# Designing a nanobody against a thermonuclease family protein

The target is a thermonuclease family protein from *Georhizobium profundi*, possibly a single domain of it.

Target sequence: MITMLMTLPDCTGPNRAERGLTCLVDGDTGWESGRNWRYEGIDAPEISRPECEREKVLGHMATDRLRELMAGGYEIEWLDRSGRYGRELATIRLADGRDAGEVLIADGLAQRWPNEGNIWCGR

Starting nanobody, numbered sequentially: QVQLVESGGGLVQAGGSLRLSCAASGFSLSSYTGHWYRQAPGKEREWVAAINGSSSLTHYADSVKGRFTISRDNAKNTVYLQMNSLKPEDTAVYYCNVLVFITGTRVEDYWGQGTQVTVSS

Modelled complex:
């Protein structure tokens, strides 16, 4: 099977578990076959409630970059832990063996978690 | 020592074009998102455009979409802003900006000195 046939859409609408969605929310959150994952150890800029324009821009860039990386083929590596509100901690291994979160950090599109707060707005 | 140096600003008539350059030294741009900002007299600094480290993604402020193009040349360690169809409201000091990751959770927010663009009507 060719692993580069589709790019993931943005998540829309409710009942994502029931609908079995595979989609991205932002650069560190998404859904895989109805399972809500949260990327372990990284923190992407906020899209929905950014503190400044730079954070909003970088949040969209982080999501688009992750979509691009995952289009080349990926595997969700589920951890043995669930976060609050049903989100499962995970990492994403790309077909070439890279960790997608490390790529985002290297691109300046995510920071390591835990961290000292919002760096995206300067000051 | 990390340094960003903008060049290419100047005086141009409305409808004209300019190409700004941001040359980086002390680090490789290929790993980081490059940004352009601008600040007009008496106004807050505003974001203009961004290009990611791999050059696969670009984003623009609504006010410049279709007129401005951000690009990079990793061989020259330089980010560019091609500005076409310039308007008097584009008059500002243009700044290059990069967030550089140092260690662990530490980042440094580097800015150039700026280059003046003046668009006459």
């Amino acid at each position: 099977m060719i692993t580069m046939l589709m790019t993931l859409p943005d998540c829309t609408g409710p009942n994502r578990a029931e609908r079995g969605l595979t989609c991205l929310v932002d650069g560190d959150t998404g859904w895989e076959s109805g399972r809500n994952w949260r990327y372990e150890g990284i923190d992407a800029p906020e899209i929905s409630r950014p503190e400044c324009e730079r954070e909003k821009v970088l949040g969209h860039m982080a999501t688009d970059r992750l979509r691009e990386l995952m289009a080349g083929g990926y595997e969700i590596e589920w951890l043995d832990r669930s976060g609050r509100y049903g989100r499962e901690l995970a990492t994403i291994r790309l077909a070439d063996g890279r960790d997608a979160g490390e790529v985002l950090i290297a691109d300046g599109l995510a920071q390591r978690w835990p961290n000292e707060g919002n760096i995206w707005c300067g000051r | 020592q990390v340094q960003l140096v903008e060049s290419g600003g100047g005086l141009v008539q409305a409808g004209g074009s300019l190409r700004l350059s941001c040359a980086a030294s002390g680090f490789s741009l290929s790993s980081y998102t490059g940004h352009w900002y601008r600040q007009a007299p008496g106004k807050e600094r505003e974001w203009v455009a961004a290009i990611n480290g791999s050059s696969s993604l670009t984003h623009y402020a609504d006010s410049v979409k279709g007129r401005f193009t951000i690009s990079r040349d990793n061989a020259k360690n330089t980010v560019y802003l091609q500005m076409n169809s310039l308007k008097p409201e584009d008059t500002a000091v243009y700044y290059c900006n990069v967030l550089v990751f140092i260690t662990g959770t530490r980042v440094e927010d580097y800015w150039g000195q700026g280059t003046q663009v003046t668009v006459s009507s």

Every structure and binding outcome here is a computed prediction, and none comes from an assay.

## 1. T103G

The starting nanobody has no reliable pose, so its CDR3 residue T103 has no assignable contacts. Would T103G be preferred for engaging the target?

Result: Yes, it is predicted to bind better and becomes the incumbent. G103 makes no lasting contact, so glycine may help by letting the loop bend.

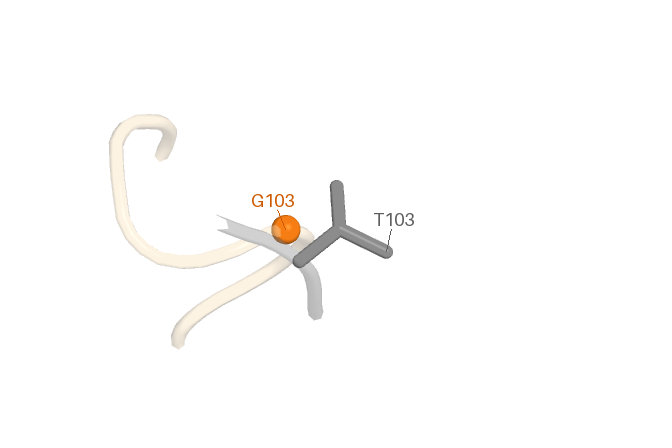
T103G, with no target residue near enough to draw; close-ups show old side chains gray, new ones orange and target residues blue. Here and below, any dashes link polar atoms that lie close in one sampled model; the text counts only contacts that most of the models share.

## 2. G104P

The binder's G104, in CDR3, grazes target Q111 and R112. Does G104P outperform the incumbent?

Result: No, their predicted binding is alike, and the incumbent stays. Proline's backbone hydrogen-bonds to target Q111, but binder F101 loses target I119, perhaps cancelling the gain.

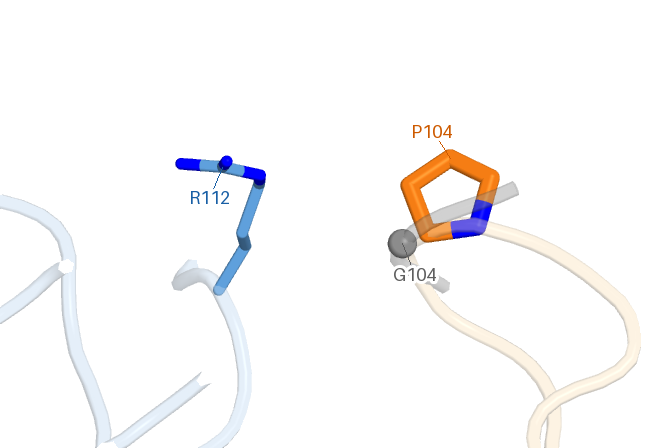
G104P beside target R112.

## 3. H59N and D109Y

The binder's H59, in CDR2, rests on target M61, while its D109, in CDR3, forms a salt bridge with target R54. Would H59N with D109Y strengthen the grip?

Result: No, the predicted grip is far weaker, with no reliable pose. Losing the charge pair is a plausible cause, but the two mutations cannot be separated here.

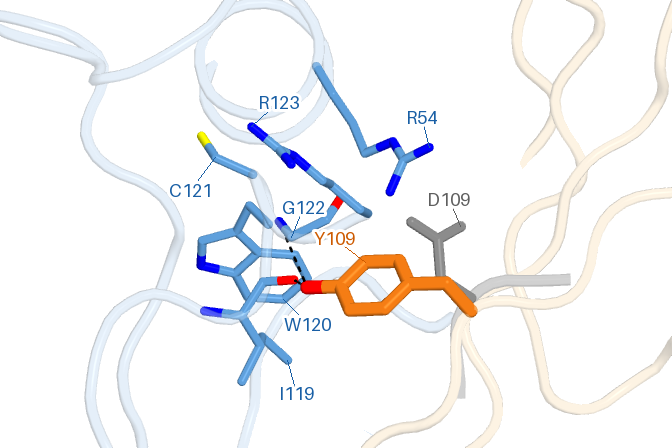
D109Y near target R54, W120 and R123.

## 4. D109L

Only the binder's D109, the partner of target R54, changes here. What is the binding outcome of D109L?

Result: Predicted binding is greatly impaired, and the pose is again uncertain. Leucine is close to aspartate in size but uncharged, suggesting that the charge matters.

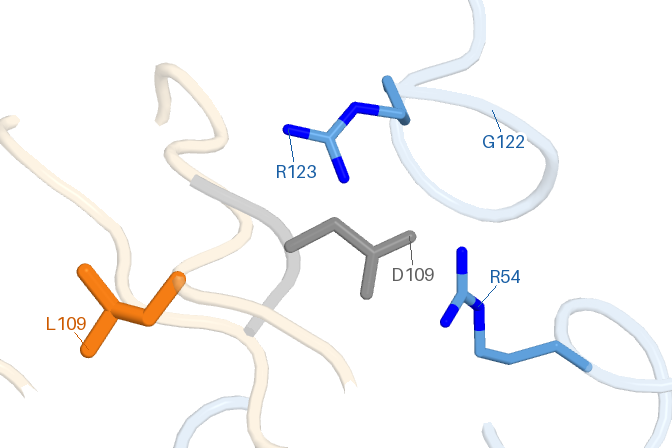
D109L laid onto the earlier pose, near target R54, G122 and R123.

## 5. N52F

The binder's N52, in CDR2, lies against target L109. Would N52F be preferred over the incumbent?

Result: No, neither is predicted to bind better, so N52 stays. The ring reaches target M61, R65, D107 and L109, and binder G104 gains a backbone bond to target R112. Binder T33 and L57 lose packing, however, which may offset this.

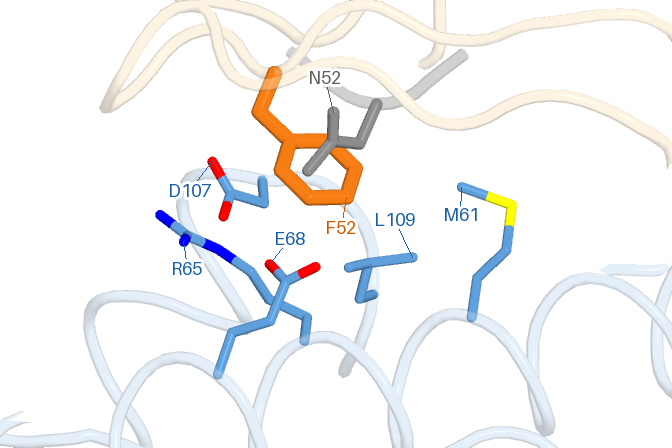
N52F among target M61, R65, D107 and L109.

## 6. F101I

The binder's F101, in CDR3, sits on target I119 and W120. Does F101I outperform the incumbent?

Result: Yes, by a large predicted margin, and it is carried forward. Isoleucine keeps both contacts and adds target G108. Binder G103 and G104 now form backbone hydrogen bonds with target R112, and binder Y32 meets target D107. The smaller hydrophobic side chain probably lets the loop settle closer.

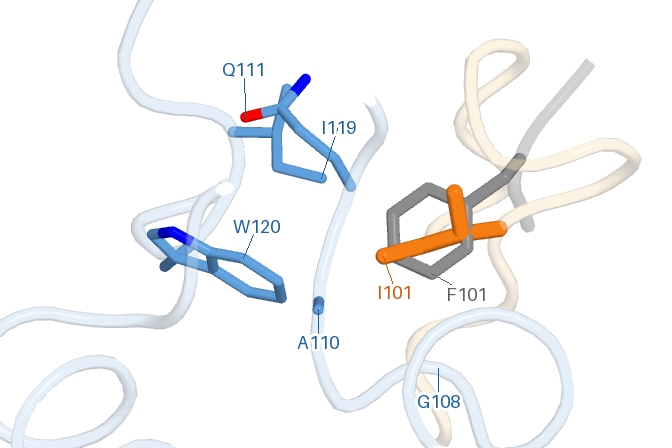
F101I with target G108, I119 and W120.

## 7. G104L

The binder's G104 now bonds backbone to backbone with target R112. Would G104L strengthen the grip?

Result: No, the modelled grip is much weaker. Leucine leans on R112, but the backbone bonds from binder positions 103 and 104 disappear. A bulky side chain seems to disturb this close approach.

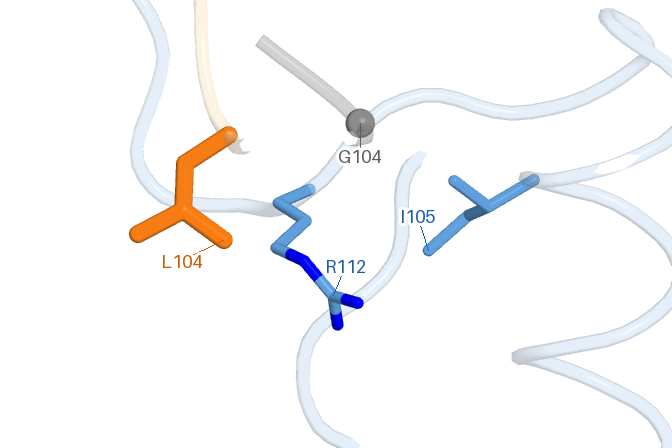
G104L beside target I105 and R112.

## 8. N52F and L57D

In the binder's CDR2, N52 brushes target M61 and E68, and L57 lies on target D64. What is the binding outcome of N52F with L57D?

Result: Predicted binding is impaired. F52 contacts target M61, R65 and L109, and D57 forms a salt bridge with R65, but the pose shifts and binder T33 and H35 leave target L58. N52F was neutral in an earlier background, which casts suspicion on L57D without isolating it.

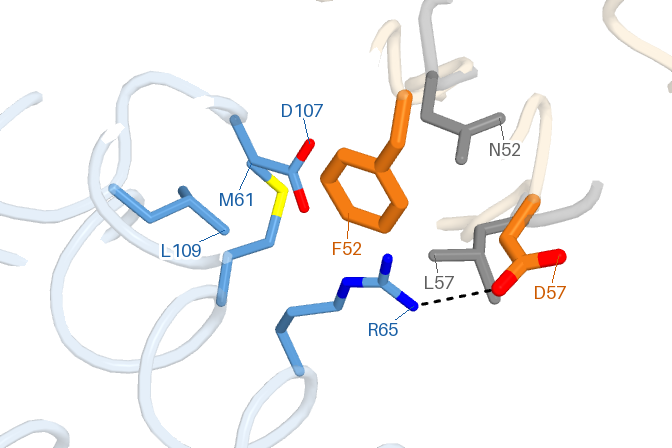
N52F and L57D near target M61 and R65, with the old binder laid onto the new pose.

## 9. A50I and L57I

The binder's A50, in CDR2, only skims target V57 and M61, while its L57 rests on target D64. Would A50I with L57I be preferred?

Result: Yes, the pair is predicted to bind better and joins the incumbent. I50 packs against target V57 and M61, and I57 spans target M61, D64, R65 and E68. Broader coverage of this helix may help, though this design alone credits neither mutation.

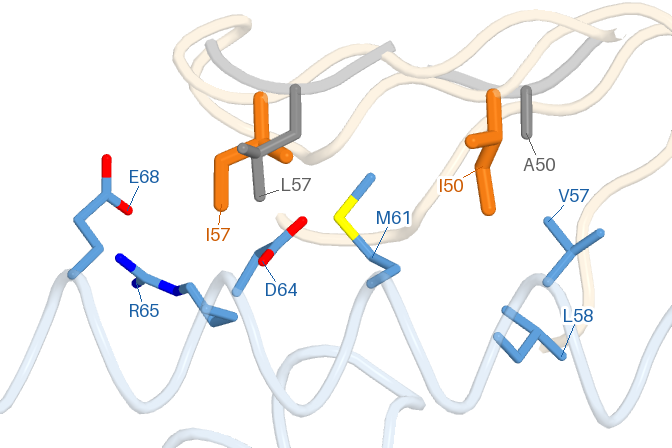
A50I and L57I along target V57, M61, D64, R65 and E68.

## 10. T33Y and N97Y

The binder's T33, in CDR1, lightly touches target L58, M61, D107 and L109. Its N97, in CDR3, hydrogen-bonds to target R54. Does T33Y with N97Y outperform the incumbent?

Result: No, its predicted binding is far poorer, with no dependable pose. Either ring could crowd the interface, and losing asparagine's bond may add to the cost.

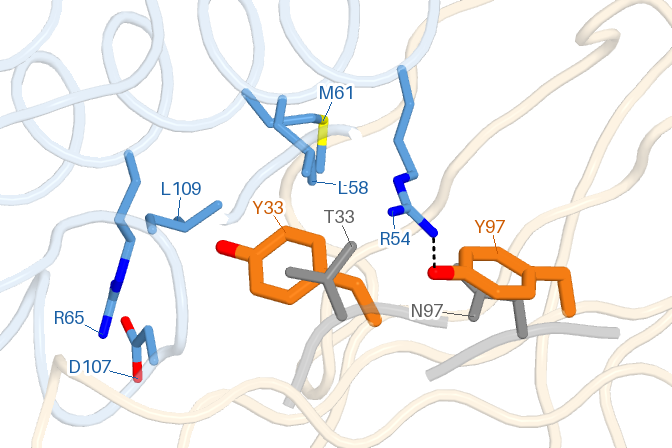
T33Y and N97Y near target R54, L58 and M61.

## 11. I50A

The binder's I50 contacts target V57 and M61. Would I50A, which restores the original residue, strengthen the grip?

Result: Yes, it strengthens predicted binding and is kept. Alanine still touches M61, binder T33 and H59 now pack there too, and T33 regains target L58. A small residue apparently lets its neighbours close in, and the gain in design 9 now traces to L57I.

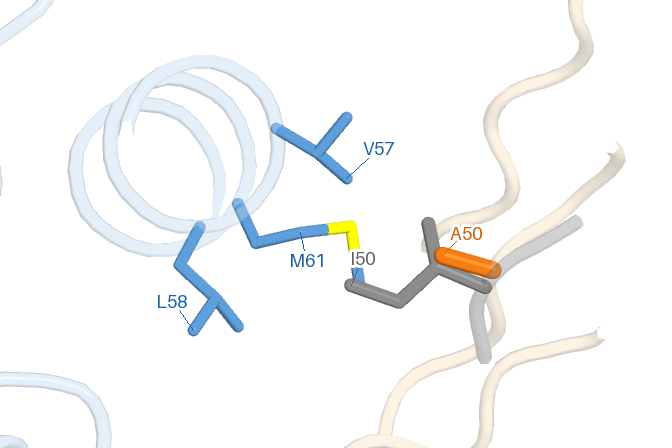
I50A facing target V57, L58 and M61.

## 12. Y32D and A50M

The binder's Y32, in CDR1, covers target D107 and G108, and its A50 touches target M61. What is the binding outcome of Y32D with A50M?

Result: Predicted binding is severely impaired. M50 reaches target V57, L58 and M61, while D32 hardly meets D107. Repulsion between the aspartates and crowding at position 50 could each contribute.

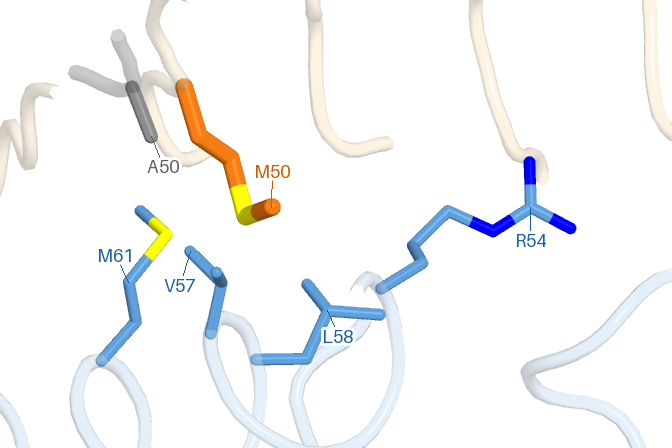
A50M near target R54, V57, L58 and M61.

## 13. I57Y

The binder's I57 lies across target M61, D64 and R65. Would I57Y be preferred over the incumbent?

Result: No, the incumbent is predicted to bind far better. Tyrosine adds a hydrogen bond to D64 but gives up R65, and binder S31 loses target A106 and D107. A compact branched side chain seems to fit this helix better than a ring.

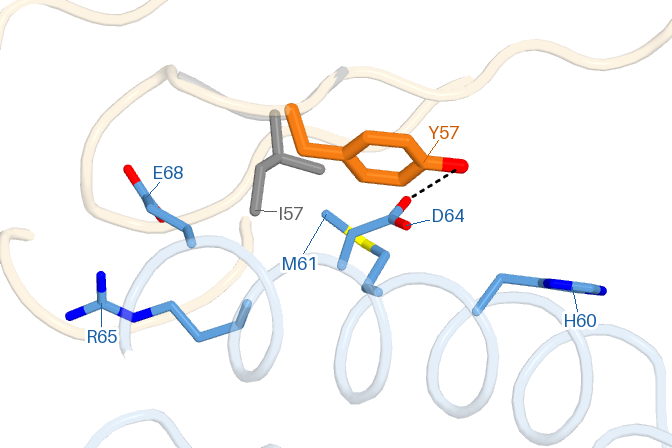
I57Y near target M61, D64 and R65.

## 14. I101V

The binder's I101 contacts target G108, I119 and W120. Does I101V outperform the incumbent?

Result: No, they perform alike in the prediction, and isoleucine stays. Valine keeps G108 and I119 but misses W120, so that contact appears dispensable at this position.

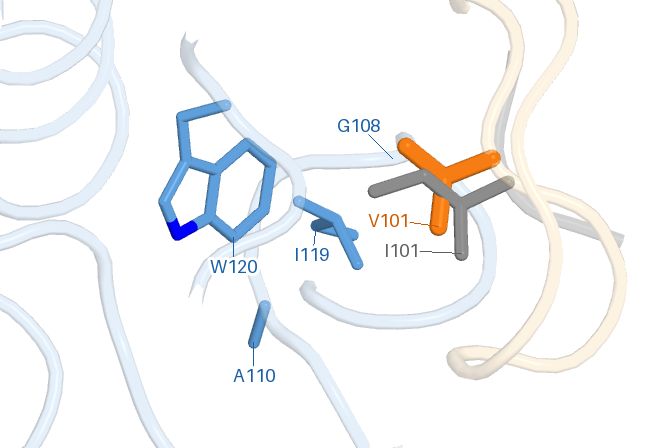
I101V with target G108, I119 and W120.

## 15. G104R

The binder's G104 still shares a backbone hydrogen bond with target R112. Would G104R strengthen the grip?

Result: No, the expected grip is far weaker. Arginine lies on R112 and bonds to the backbone of target W113, but the original bond goes, and binder S31 and Y32 leave target D107. As with leucine, bulk probably displaces the loop.

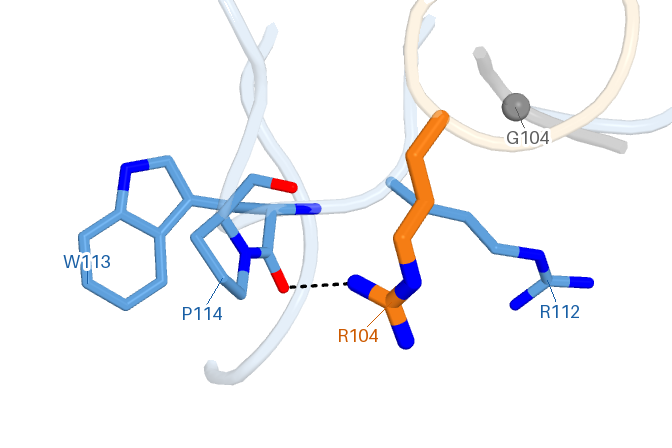
G104R near target R112, W113 and P114, with the old binder laid onto the new pose.

## 16. D109M

The binder's D109 remains paired with target R54. What is the binding outcome of D109M?

Result: Predicted binding falls sharply. Methionine packs against target R54 and G122, and binder Y37 bonds to R54, but binder S31 and Y32 lose target D107. These new contacts seem a poor substitute for the salt bridge.

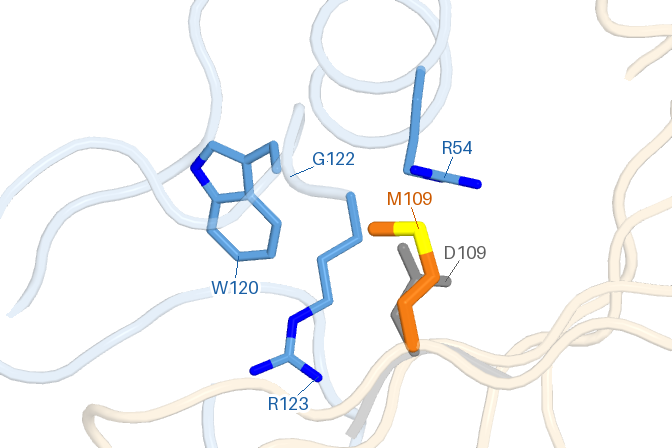
D109M near target R54, G122 and R123.

## 17. D109S

Here a small polar residue replaces the binder's D109 opposite target R54. Would D109S be preferred?

Result: No, the incumbent's predicted binding is much better. Serine only grazes target R54, G122 and R123. Uncharged replacements small and large have now fared badly, pointing to a need for the negative charge.

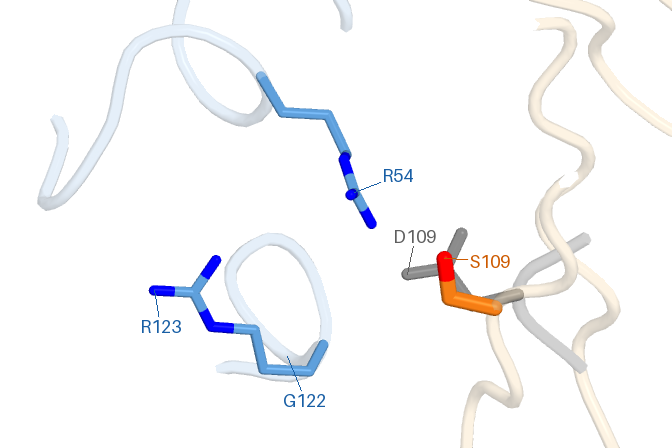
D109S near target R54, G122 and R123.

## 18. L99Y

The binder's L99, in CDR3, packs against target R54 and W120. Does L99Y outperform the incumbent?

Result: No, it is predicted to underperform. Tyrosine adds target L58 and a hydrogen bond to the backbone of target I119, but binder N97 loses its bond to R54. The ring may disturb the arrangement around that arginine.

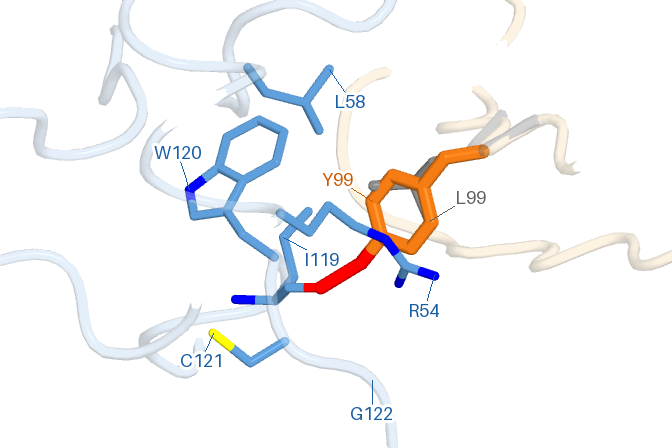
L99Y among target R54, L58, I119 and W120.

## What this target wants

The best is design 11, carrying L57I, F101I and T103G. It has a confidently modelled interface and is predicted to bind far better than the start.

Final sequence: QVQLVESGGGLVQAGGSLRLSCAASGFSLSSYTGHWYRQAPGKEREWVAAINGSSSITHYADSVKGRFTISRDNAKNTVYLQMNSLKPEDTAVYYCNVLVIIGGTRVEDYWGQGTQVTVSS

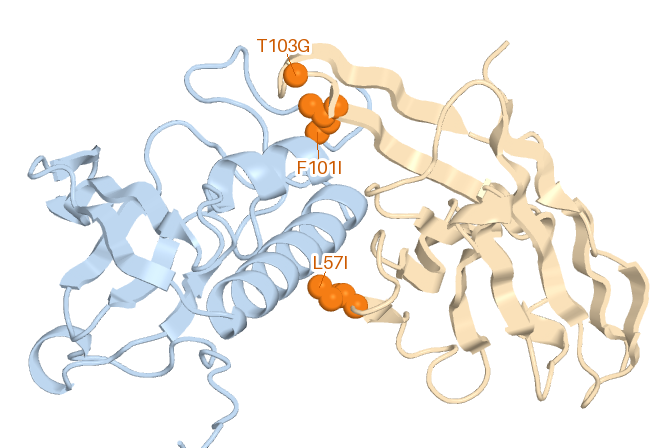
The final complex, with the target pale blue, the binder pale orange and side chains differing from the start as orange spheres.

Around target R54, the predictions favor binder D109 for its salt bridge, supported by N97's hydrogen bond and L99's packing. Against target G108 and I119, they favor isoleucine or valine at binder position 101. Glycines at binder positions 103 and 104 appear to let the backbone bond with target R112.

Along the target helix bearing M61, they favor a small alanine at binder position 50 and a branched isoleucine at 57, with T33 and H59 packing alongside. Binder S31 and Y32 meet target D107, contacts that many weaker designs lose.

The predictions argue against removing the charge at binder position 109, adding leucine or arginine at 104, enlarging 50, or placing tyrosine at 57 or 99. Extra contacts from a larger side chain often come at the expense of those its neighbours already make.